The target is a polyketide cyclase from Actinomycetes.

Target sequence: MIEVTRTAKAAPERVWALLSDIEKWPALLPTFNQITRLDGTGPIGIGTKFDVRQPGLPKAVYQITDWEPGKLFTWQSQAPGVVTTASHRVEPTADGTRIVLTLDWTGPLARISTLLLGRKARRYVSSEAEHIAQAAEDGEGTD

Starting minibinder: MLTPEEIERIRLKKFIRAFEAAMKKNPGQSPDEKEAQLRALAEKYGLSEENKKELLRGAKYLKGNFEALMEALKELAIED

In silico complex, binder last:
Amino acid sequence: MIEVTRTAKAAPERVWALLSDIEKWPALLPTFNQITRLDGTGPIGIGTKFDVRQPGLPKAVYQITDWEPGKLFTWQSQAPGVVTTASHRVEPTADGTRIVLTLDWTGPLARISTLLLGRKARRYVSSEAEHIAQAAEDGEGTD
Amino acid sequence: MLTPEEIERIRLKKFIRAFEAAMKKNPGQSPDEKEAQLRALAEKYGLSEENKKELLRGAKYLKGNFEALMEALKELAIED
Repeated sequence: MIEVTRTAKAAPERVWALLSDIEKWPALLPTFNQITRLDGTGPIGIGTKFDVRQPGLPKAVYQITDWEPGKLFTWQSQAPGVVTTASHRVEPTADGTRIVLTLDWTGPLARISTLLLGRKARRYVSSEAEHIAQAAEDGEGTD
Repeated sequence: MLTPEEIERIRLKKFIRAFEAAMKKNPGQSPDEKEAQLRALAEKYGLSEENKKELLRGAKYLKGNFEALMEALKELAIED
């Protein structure tokens, strides 16, 4: 399991607003080429699906499996023999916010998936946490 | 200098390319012949016993469909 923690000197609400605006990620995060929502325009919640394209990774459909506004969301992608699970948590701190991103592979091919994808995935998750934190800090006090 | 994990990853990627080539070269093999080929290639490329066991468990999970196993492995080994 990959876990990355990054602090931001920004309000948790601002960090959550950036993190939860999933369709805007390709404009904000260099680790996403394209994200397309597959199920209309209603509020995001459990069951919402996205077609996700990332550089050097297989295309994937991610589905929301946990959605706690202001706090956490989790999504999963399924491939033969492996499930990818990623969580995105925002935690208030005394000086701002702690961002906790996790990624894990489960299933009969999980060890091999970790070996093949783990280094790239760690780089990507670290970059995502950094860019979210930086964007939140850059906008702090301008809203 | 490469870590043990990096060496395992490199060996696994080379195995996957050879496995794909073998499946394309011999499309009419029986499941037993495909398993023997997987085992031989895993030995040739120095895969760990843990990785070899997982490949065989993956083949069993896919009900002996070694082509499906190969396609899943190719998806995981995409170059950046």

All structures and binding effects here are computed predictions, with no experimental measurements behind them.

Are the binder mutations G58->L, L62->V and L76->H likely to make it stickier toward the target? In the starting design, our template until a mutant improves on it, G58 grazes target L109, L62 grazes target P80, and L76 on helix 4 rests against target S113, L116 and L117.

Prediction: No, likely far less sticky. The mutant has no reliable bound pose. Polar histidine may suit that leucine patch poorly, but any of the three mutations could be responsible.

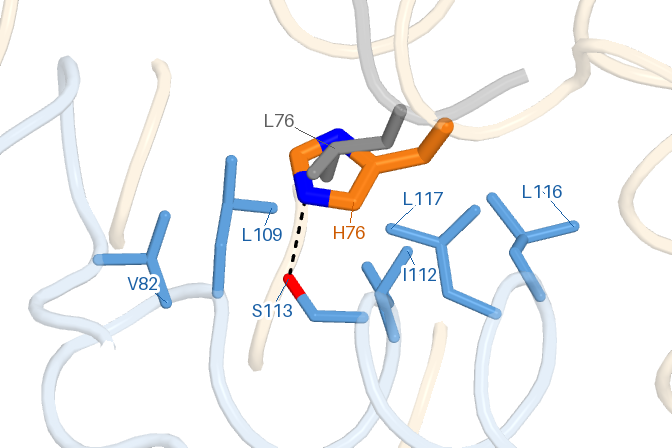
L76->H near target I112, S113, L116 and L117, with the old side chain gray, the new one orange and target residues blue. Here and below, any dashes link polar atoms that lie close in one sampled model; some don't hold up in repeat predictions, and the text doesn't count them.

Do E8->K and E79->L weaken or strengthen binding? E8 on helix 1 forms a salt bridge with target R111 and touches target L115, while E79 in the tail skims target G56 and K120.

Prediction: They weaken it. K8 keeps only the leucine contact, L79 finds no steady partner, and binder N51 and D80 lose contacts too. Placing a positive charge near an arginine is a plausible cause.

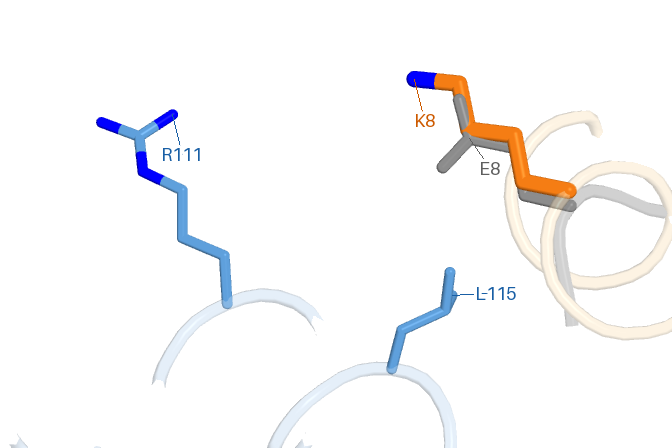
E8->K beside target R111 and L115.

If the binder carried E54->D, would its binding get stronger? E54 on helix 3 lies against target P108, L109, R111 and I112, hydrogen bonding to the target backbone from A110 to I112.

Prediction: Yes, it would get stronger, and this mutant becomes the template. D54 trades the backbone bonds for a salt bridge with target R111 and still touches target I112. Binder L62 and A72 now sit against target P80, suggesting that the shorter acid lets the binder settle more snugly.

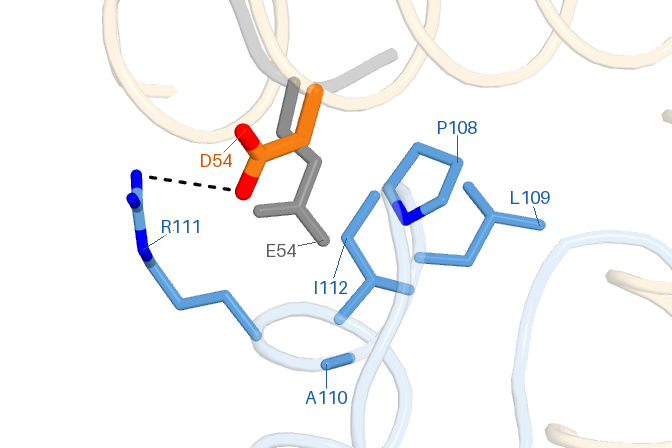
E54->D beside target P108 through I112.

Can you tell whether R9->Q, D54->K and I78->S improve or worsen binding? R9 touches target L115 and hydrogen bonds to its backbone, close to the like-charged target R119. D54 pairs with target R111, and I78 brushes target G56, P58 and K120.

Prediction: They worsen it greatly. Q9 bonds to the backbone of target L115 and L116, but K54 loses the salt bridge and S78 has no lasting contact. Charge reversal beside target R111 is the likeliest culprit, though it is not tested alone.

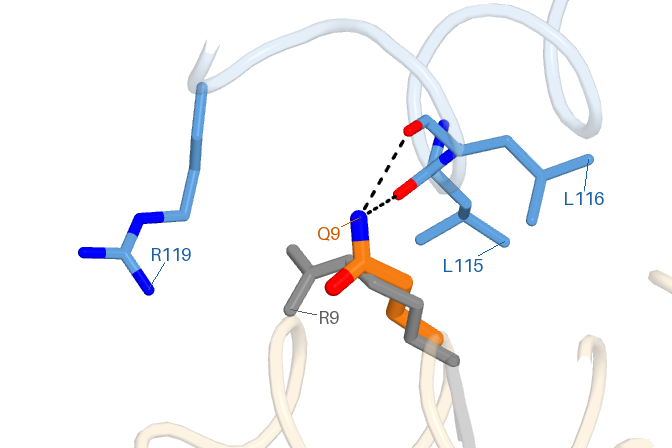
R9->Q beside target L115, L116 and R119.

What do R57->S and A72->Q do to the binder's affinity? R57 just reaches target P108, and A72 on helix 4 sits against target P80.

Prediction: They raise it, and both join the template. S57 remains a marginal contact, while Q72 keeps the proline contact and adds a hydrogen bond to its backbone. That bond may explain the gain, although removing a positive charge could also help.

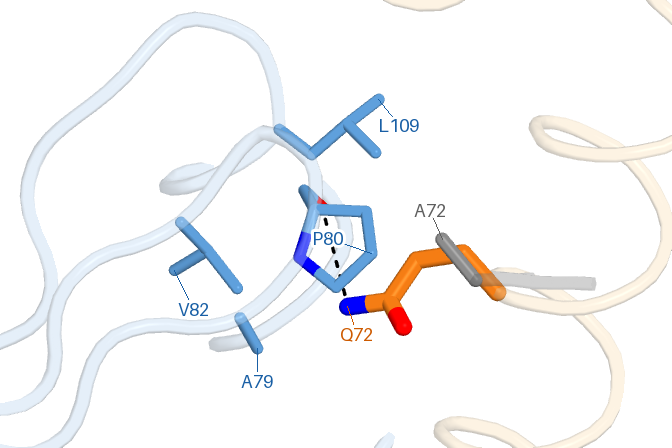
A72->Q among target A79, P80, V82 and L109.

Is L55->Y likely to make the binder stickier? L55 on helix 3 leans on target I112.

Prediction: No, likely far less sticky. Y55 only grazes target L109 and I112. Some contacts form elsewhere, but binder R9 loses its backbone bond and binder L62 leaves target P80. The larger, more polar ring probably cannot fit where leucine does.

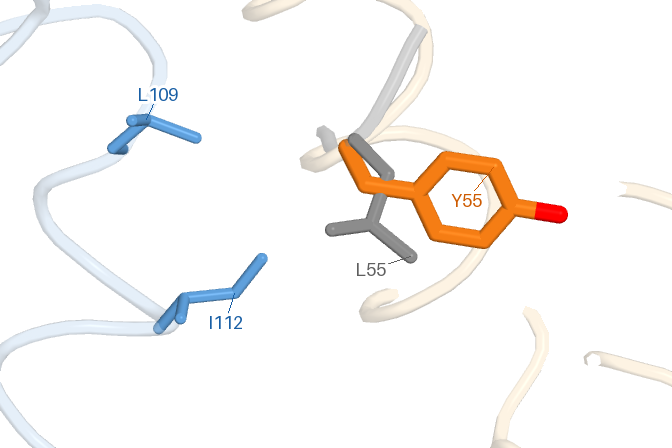
L55->Y beside target L109 and I112.

Do E5->D and Q72->F weaken or strengthen binding? E5 on helix 1 touches target L115, and Q72 bonds to the backbone of target P80.

Prediction: They weaken it. D5 keeps its contact, and F72 spreads across target A79, P80, V82 and L109. Phenylalanine cannot supply glutamine's hydrogen bond, and binder R9 loses its own, so the extra packing may not repay those losses.

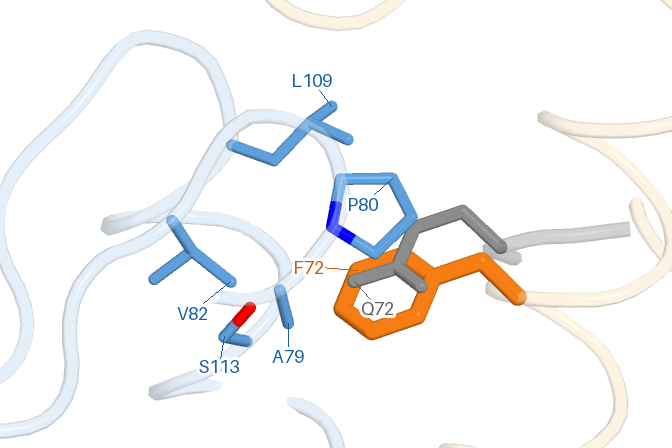
Q72->F among target A79, P80, V82, L109 and S113.

If the binder carried E75->A, would its binding get stronger? E75 on helix 4 rests on target P58.

Prediction: No, binding would stay about the same, so the template keeps E75. Alanine still touches the proline, which suggests the acid group adds little.

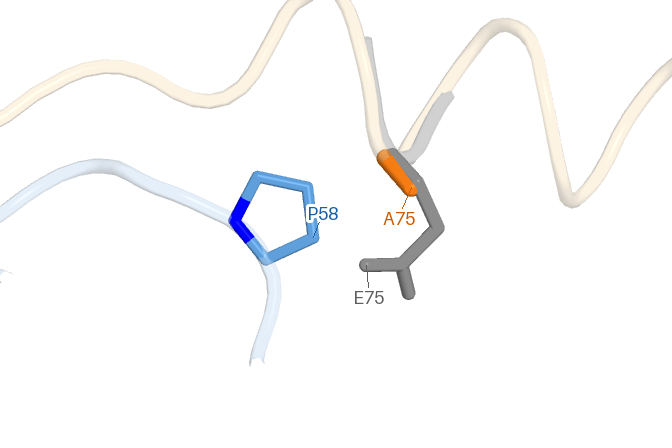
E75->A beside target P58.

Can you tell whether D54->Y and D80->W improve or worsen binding? D54 forms a salt bridge with target R111, and D80, the binder's last residue, pairs with target K120 and R123.

Prediction: They worsen it greatly. Y54 lies against target R111 and I112, while W80 moves to target P55 and G56. Neither aromatic can form a salt bridge, and their bulk may shift the binder, which also loses contacts at L62 and E75.

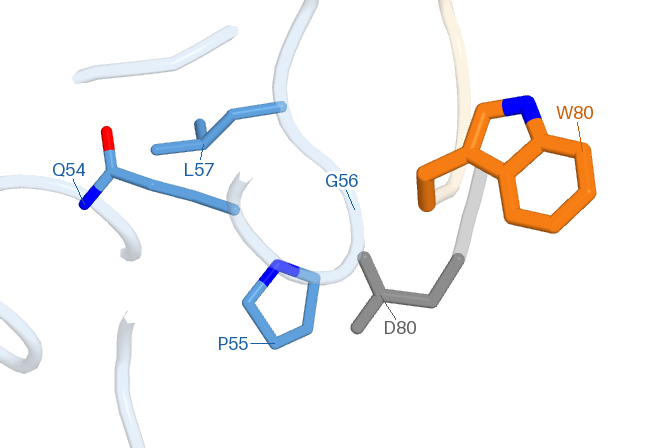
D80->W near target Q54 through L57, with the old binder overlaid on the new pose.

What does I78->L do to affinity? I78 in the tail touches target G56, and its backbone hydrogen bonds to target K120.

Prediction: Nothing meaningful; affinity holds steady and I78 stays. Leucine rests on target P58 instead and keeps the backbone bond, presumably because such similar side chains leave the tail much as it is.

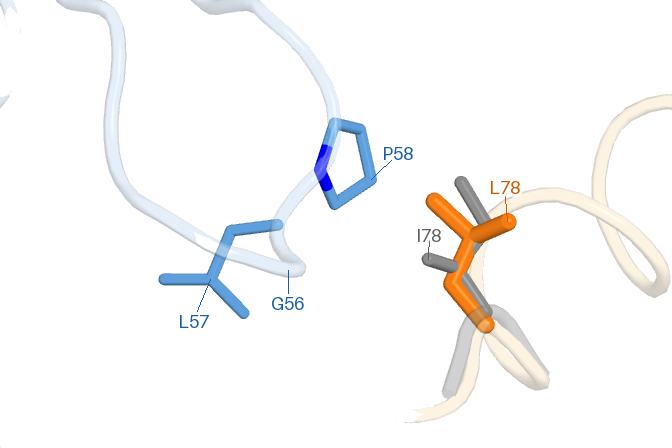
I78->L beside target G56, L57 and P58.

Is D80->Q likely to make the binder stickier? D80 holds salt bridges to target K120 and R123.

Prediction: No, likely unchanged, and D80 stays. Q80 merely brushes target G56 and K120. Salt bridges at a chain end may be worth little, since water competes for the charges and the tail can move.

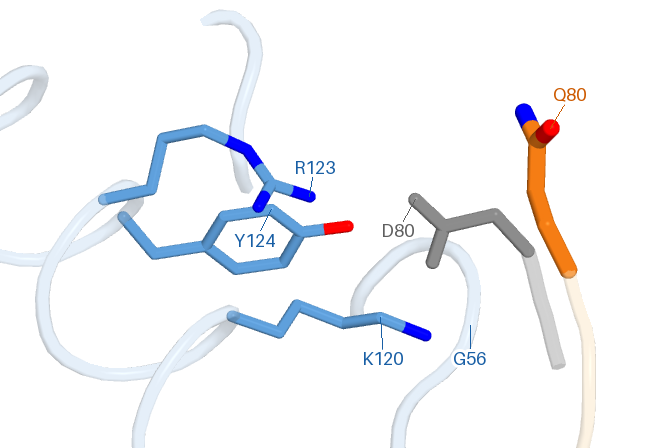
D80->Q near target G56, K120, R123 and Y124.

Do E5->K and D54->E weaken or strengthen binding? E5 contacts target L115, while D54 pairs with target R111 and touches target I112.

Prediction: They weaken it. K5 has no steady partner. E54 returns to its original backbone bonds, giving up the salt bridge, and binder L62 leaves target P80. This fits the earlier preference for aspartate, though K5 may share the blame.

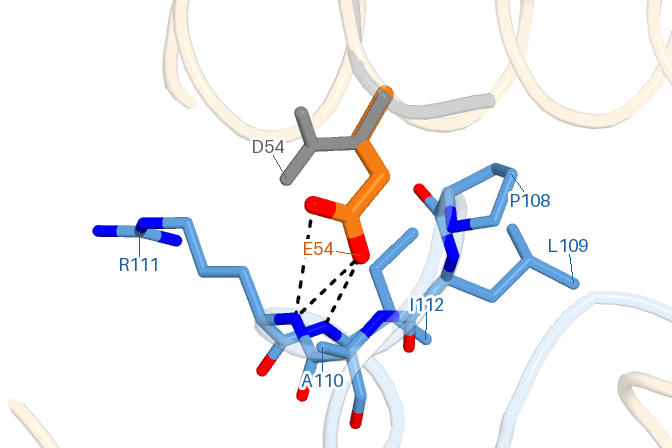
D54->E beside target P108 through I112.

If the binder carried E5->D, L12->F and L69->H, would its binding get stronger? E5 meets target L115, L12 on helix 1 meets target I112 and L116, and L69 on helix 4 meets target L109.

Prediction: No, it would weaken sharply. D5 loosens its contact, F12 adds target L115, and H69 stays on target L109. Binder R9 loses its backbone bond and binder K13 leaves target L116. Crowding by phenylalanine or a polar histidine against leucine could each contribute.

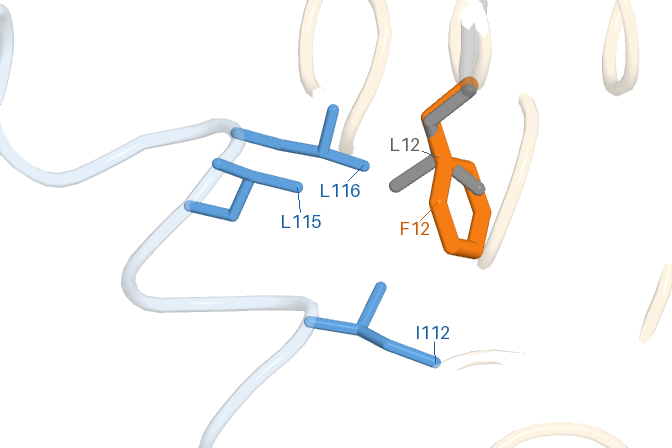
L12->F beside target I112, L115 and L116.

Can you tell whether E8->D and E75->F improve or worsen binding? E8 lies against target L115, and E75 against target P58.

Prediction: They worsen it. Both contacts survive and F75 adds target L57, but binder Q72 loses its hydrogen bond and binder I78 leaves target G56. Since alanine is tolerated at 75, any harm there probably comes from bulk.

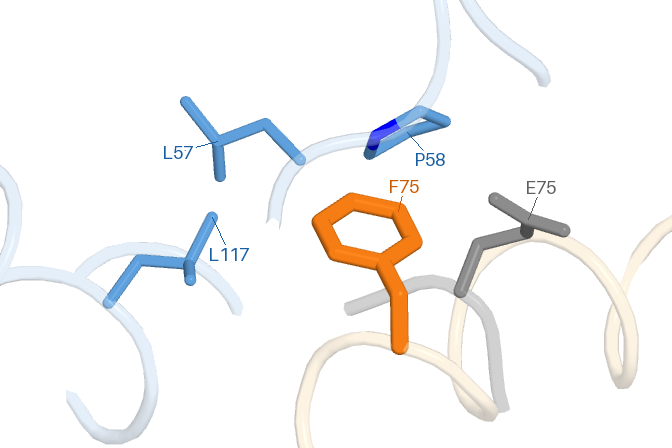
E75->F near target L57, P58 and L117.

What does E50->Y do to affinity? E50 on helix 3 sits against target R111.

Prediction: Nothing meaningful, so the template stands. Y50 touches the same arginine, and binder L12 picks up target L115. Position 50 apparently does not need a negative charge.

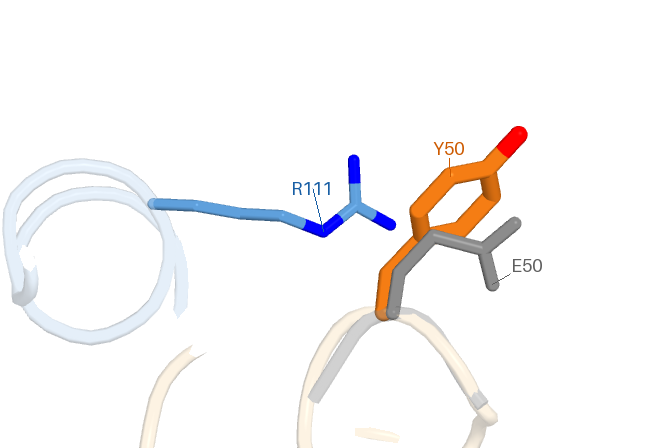
E50->Y beside target R111.

Are E50->Q, Y61->H and F66->Y likely to make the binder stickier? E50 touches target R111, Y61 on helix 3 covers target G81 and P108, and F66 on helix 4 has no steady target partner.

Prediction: Yes, likely stickier, and all three enter the template. Q50 and H61 keep the same partners, and Y66 gains none. The contacts do not explain the gain or single out a mutation.

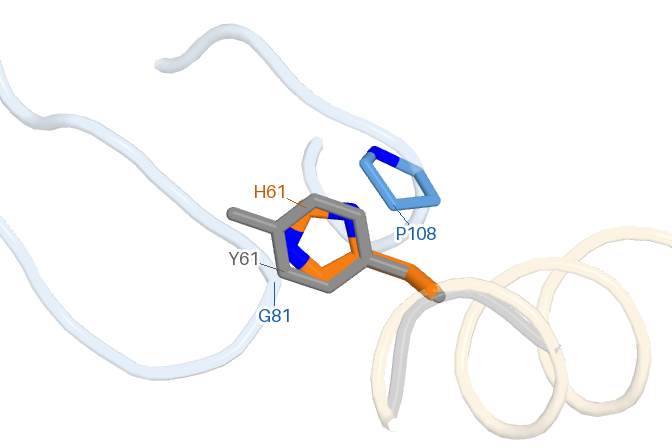
Y61->H beside target G81 and P108.

Does Q72->I weaken or strengthen binding? Q72 rests on target P80 and hydrogen bonds to its backbone.

Prediction: It weakens it. I72 keeps the contact without the bond. Binder H61 gains a bond to the backbone of target G81, while binder D54 and D80 each lose a contact. As with phenylalanine, the missing glutamine hydrogen bond is a likely cause.

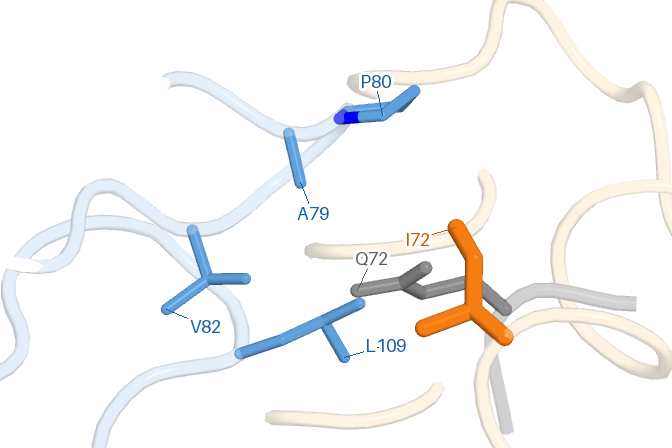
Q72->I among target A79, P80, V82 and L109.

If the binder carried K13->R, K14->R and K52->V, would its binding get stronger? K13 on helix 1 lies on target L116, while the other two lysines make no lasting target contact.

Prediction: No, binding would stay about the same, and the lysines remain. R13 keeps the leucine contact, probably through its similar hydrocarbon stem, while R14 and V52 stay off the interface.

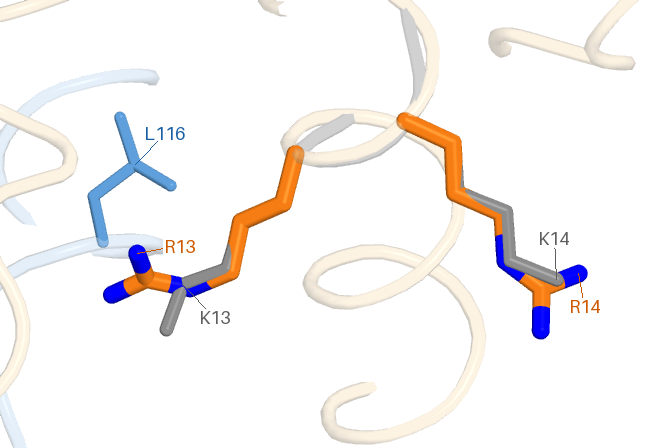
K13->R and K14->R with target L116.

Can you tell whether D54->P and L62->F improve or worsen binding? D54 pairs with target R111 and touches target I112, while L62 rests on target P80.

Prediction: They worsen it greatly. Both new residues keep those neighbors, but the salt bridge disappears, and new hydrogen bonds from binder Q50 and N51 to target R111 seem not to compensate. Proline may also distort helix 3, and F62 could contribute.

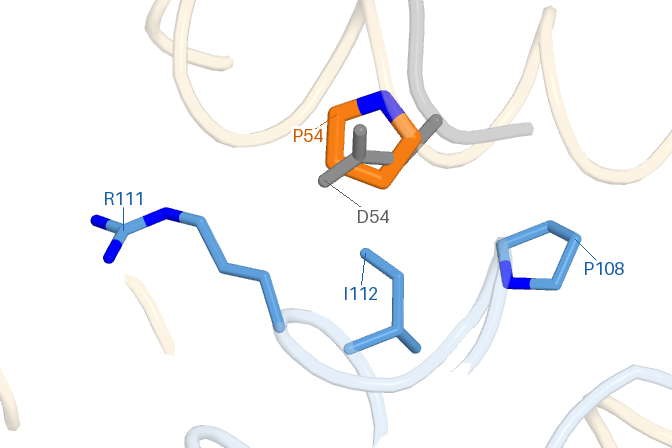
D54->P beside target P108, R111 and I112.

The best design combines E50->Q, E54->D, R57->S, Y61->H, F66->Y and A72->Q. It has a confidently modelled interface and is predicted to bind far better than the start.

Final sequence: MLTPEEIERIRLKKFIRAFEAAMKKNPGQSPDEKEAQLRALAEKYGLSEQNKKDLLSGAKHLKGNYEALMEQLKELAIED

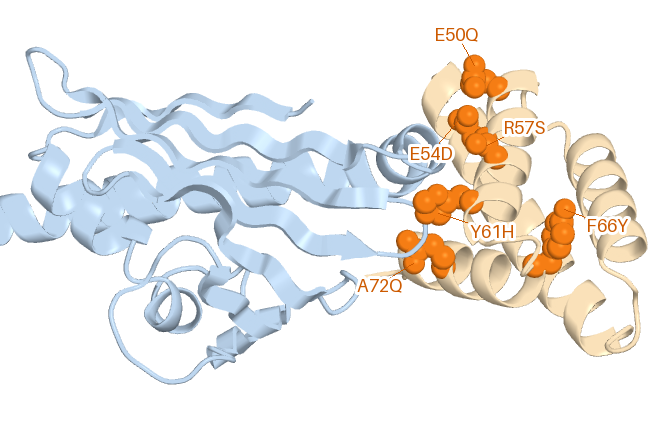
The final complex, with the target pale blue, the binder pale orange and side chains that differ from the start as orange spheres.

The predictions favor a binder that covers target L109, I112, L115 and L116 with leucines at binder positions 12, 55, 69 and 76. Only L55 is tested alone, but every mutant replacing one of them fares far worse. Around that hydrophobic core, they favor a short acid at 54 to pair with target R111 and a glutamine at 72 to bond with the backbone of target P80. The better designs also keep binder L62 on that proline and binder R9 bonded to the backbone of target L115.

Binder positions 50, 75 and 80 can each lose their charge at little predicted cost, and 13 and 78 accept similar side chains. The predictions argue against replacing D54, putting a hydrophobic residue at 72 or swapping the core leucines for rings. Less certainly, they disfavor positive charge beside target R111 and bulk at binder position 75, even when the larger side chain touches more of the target.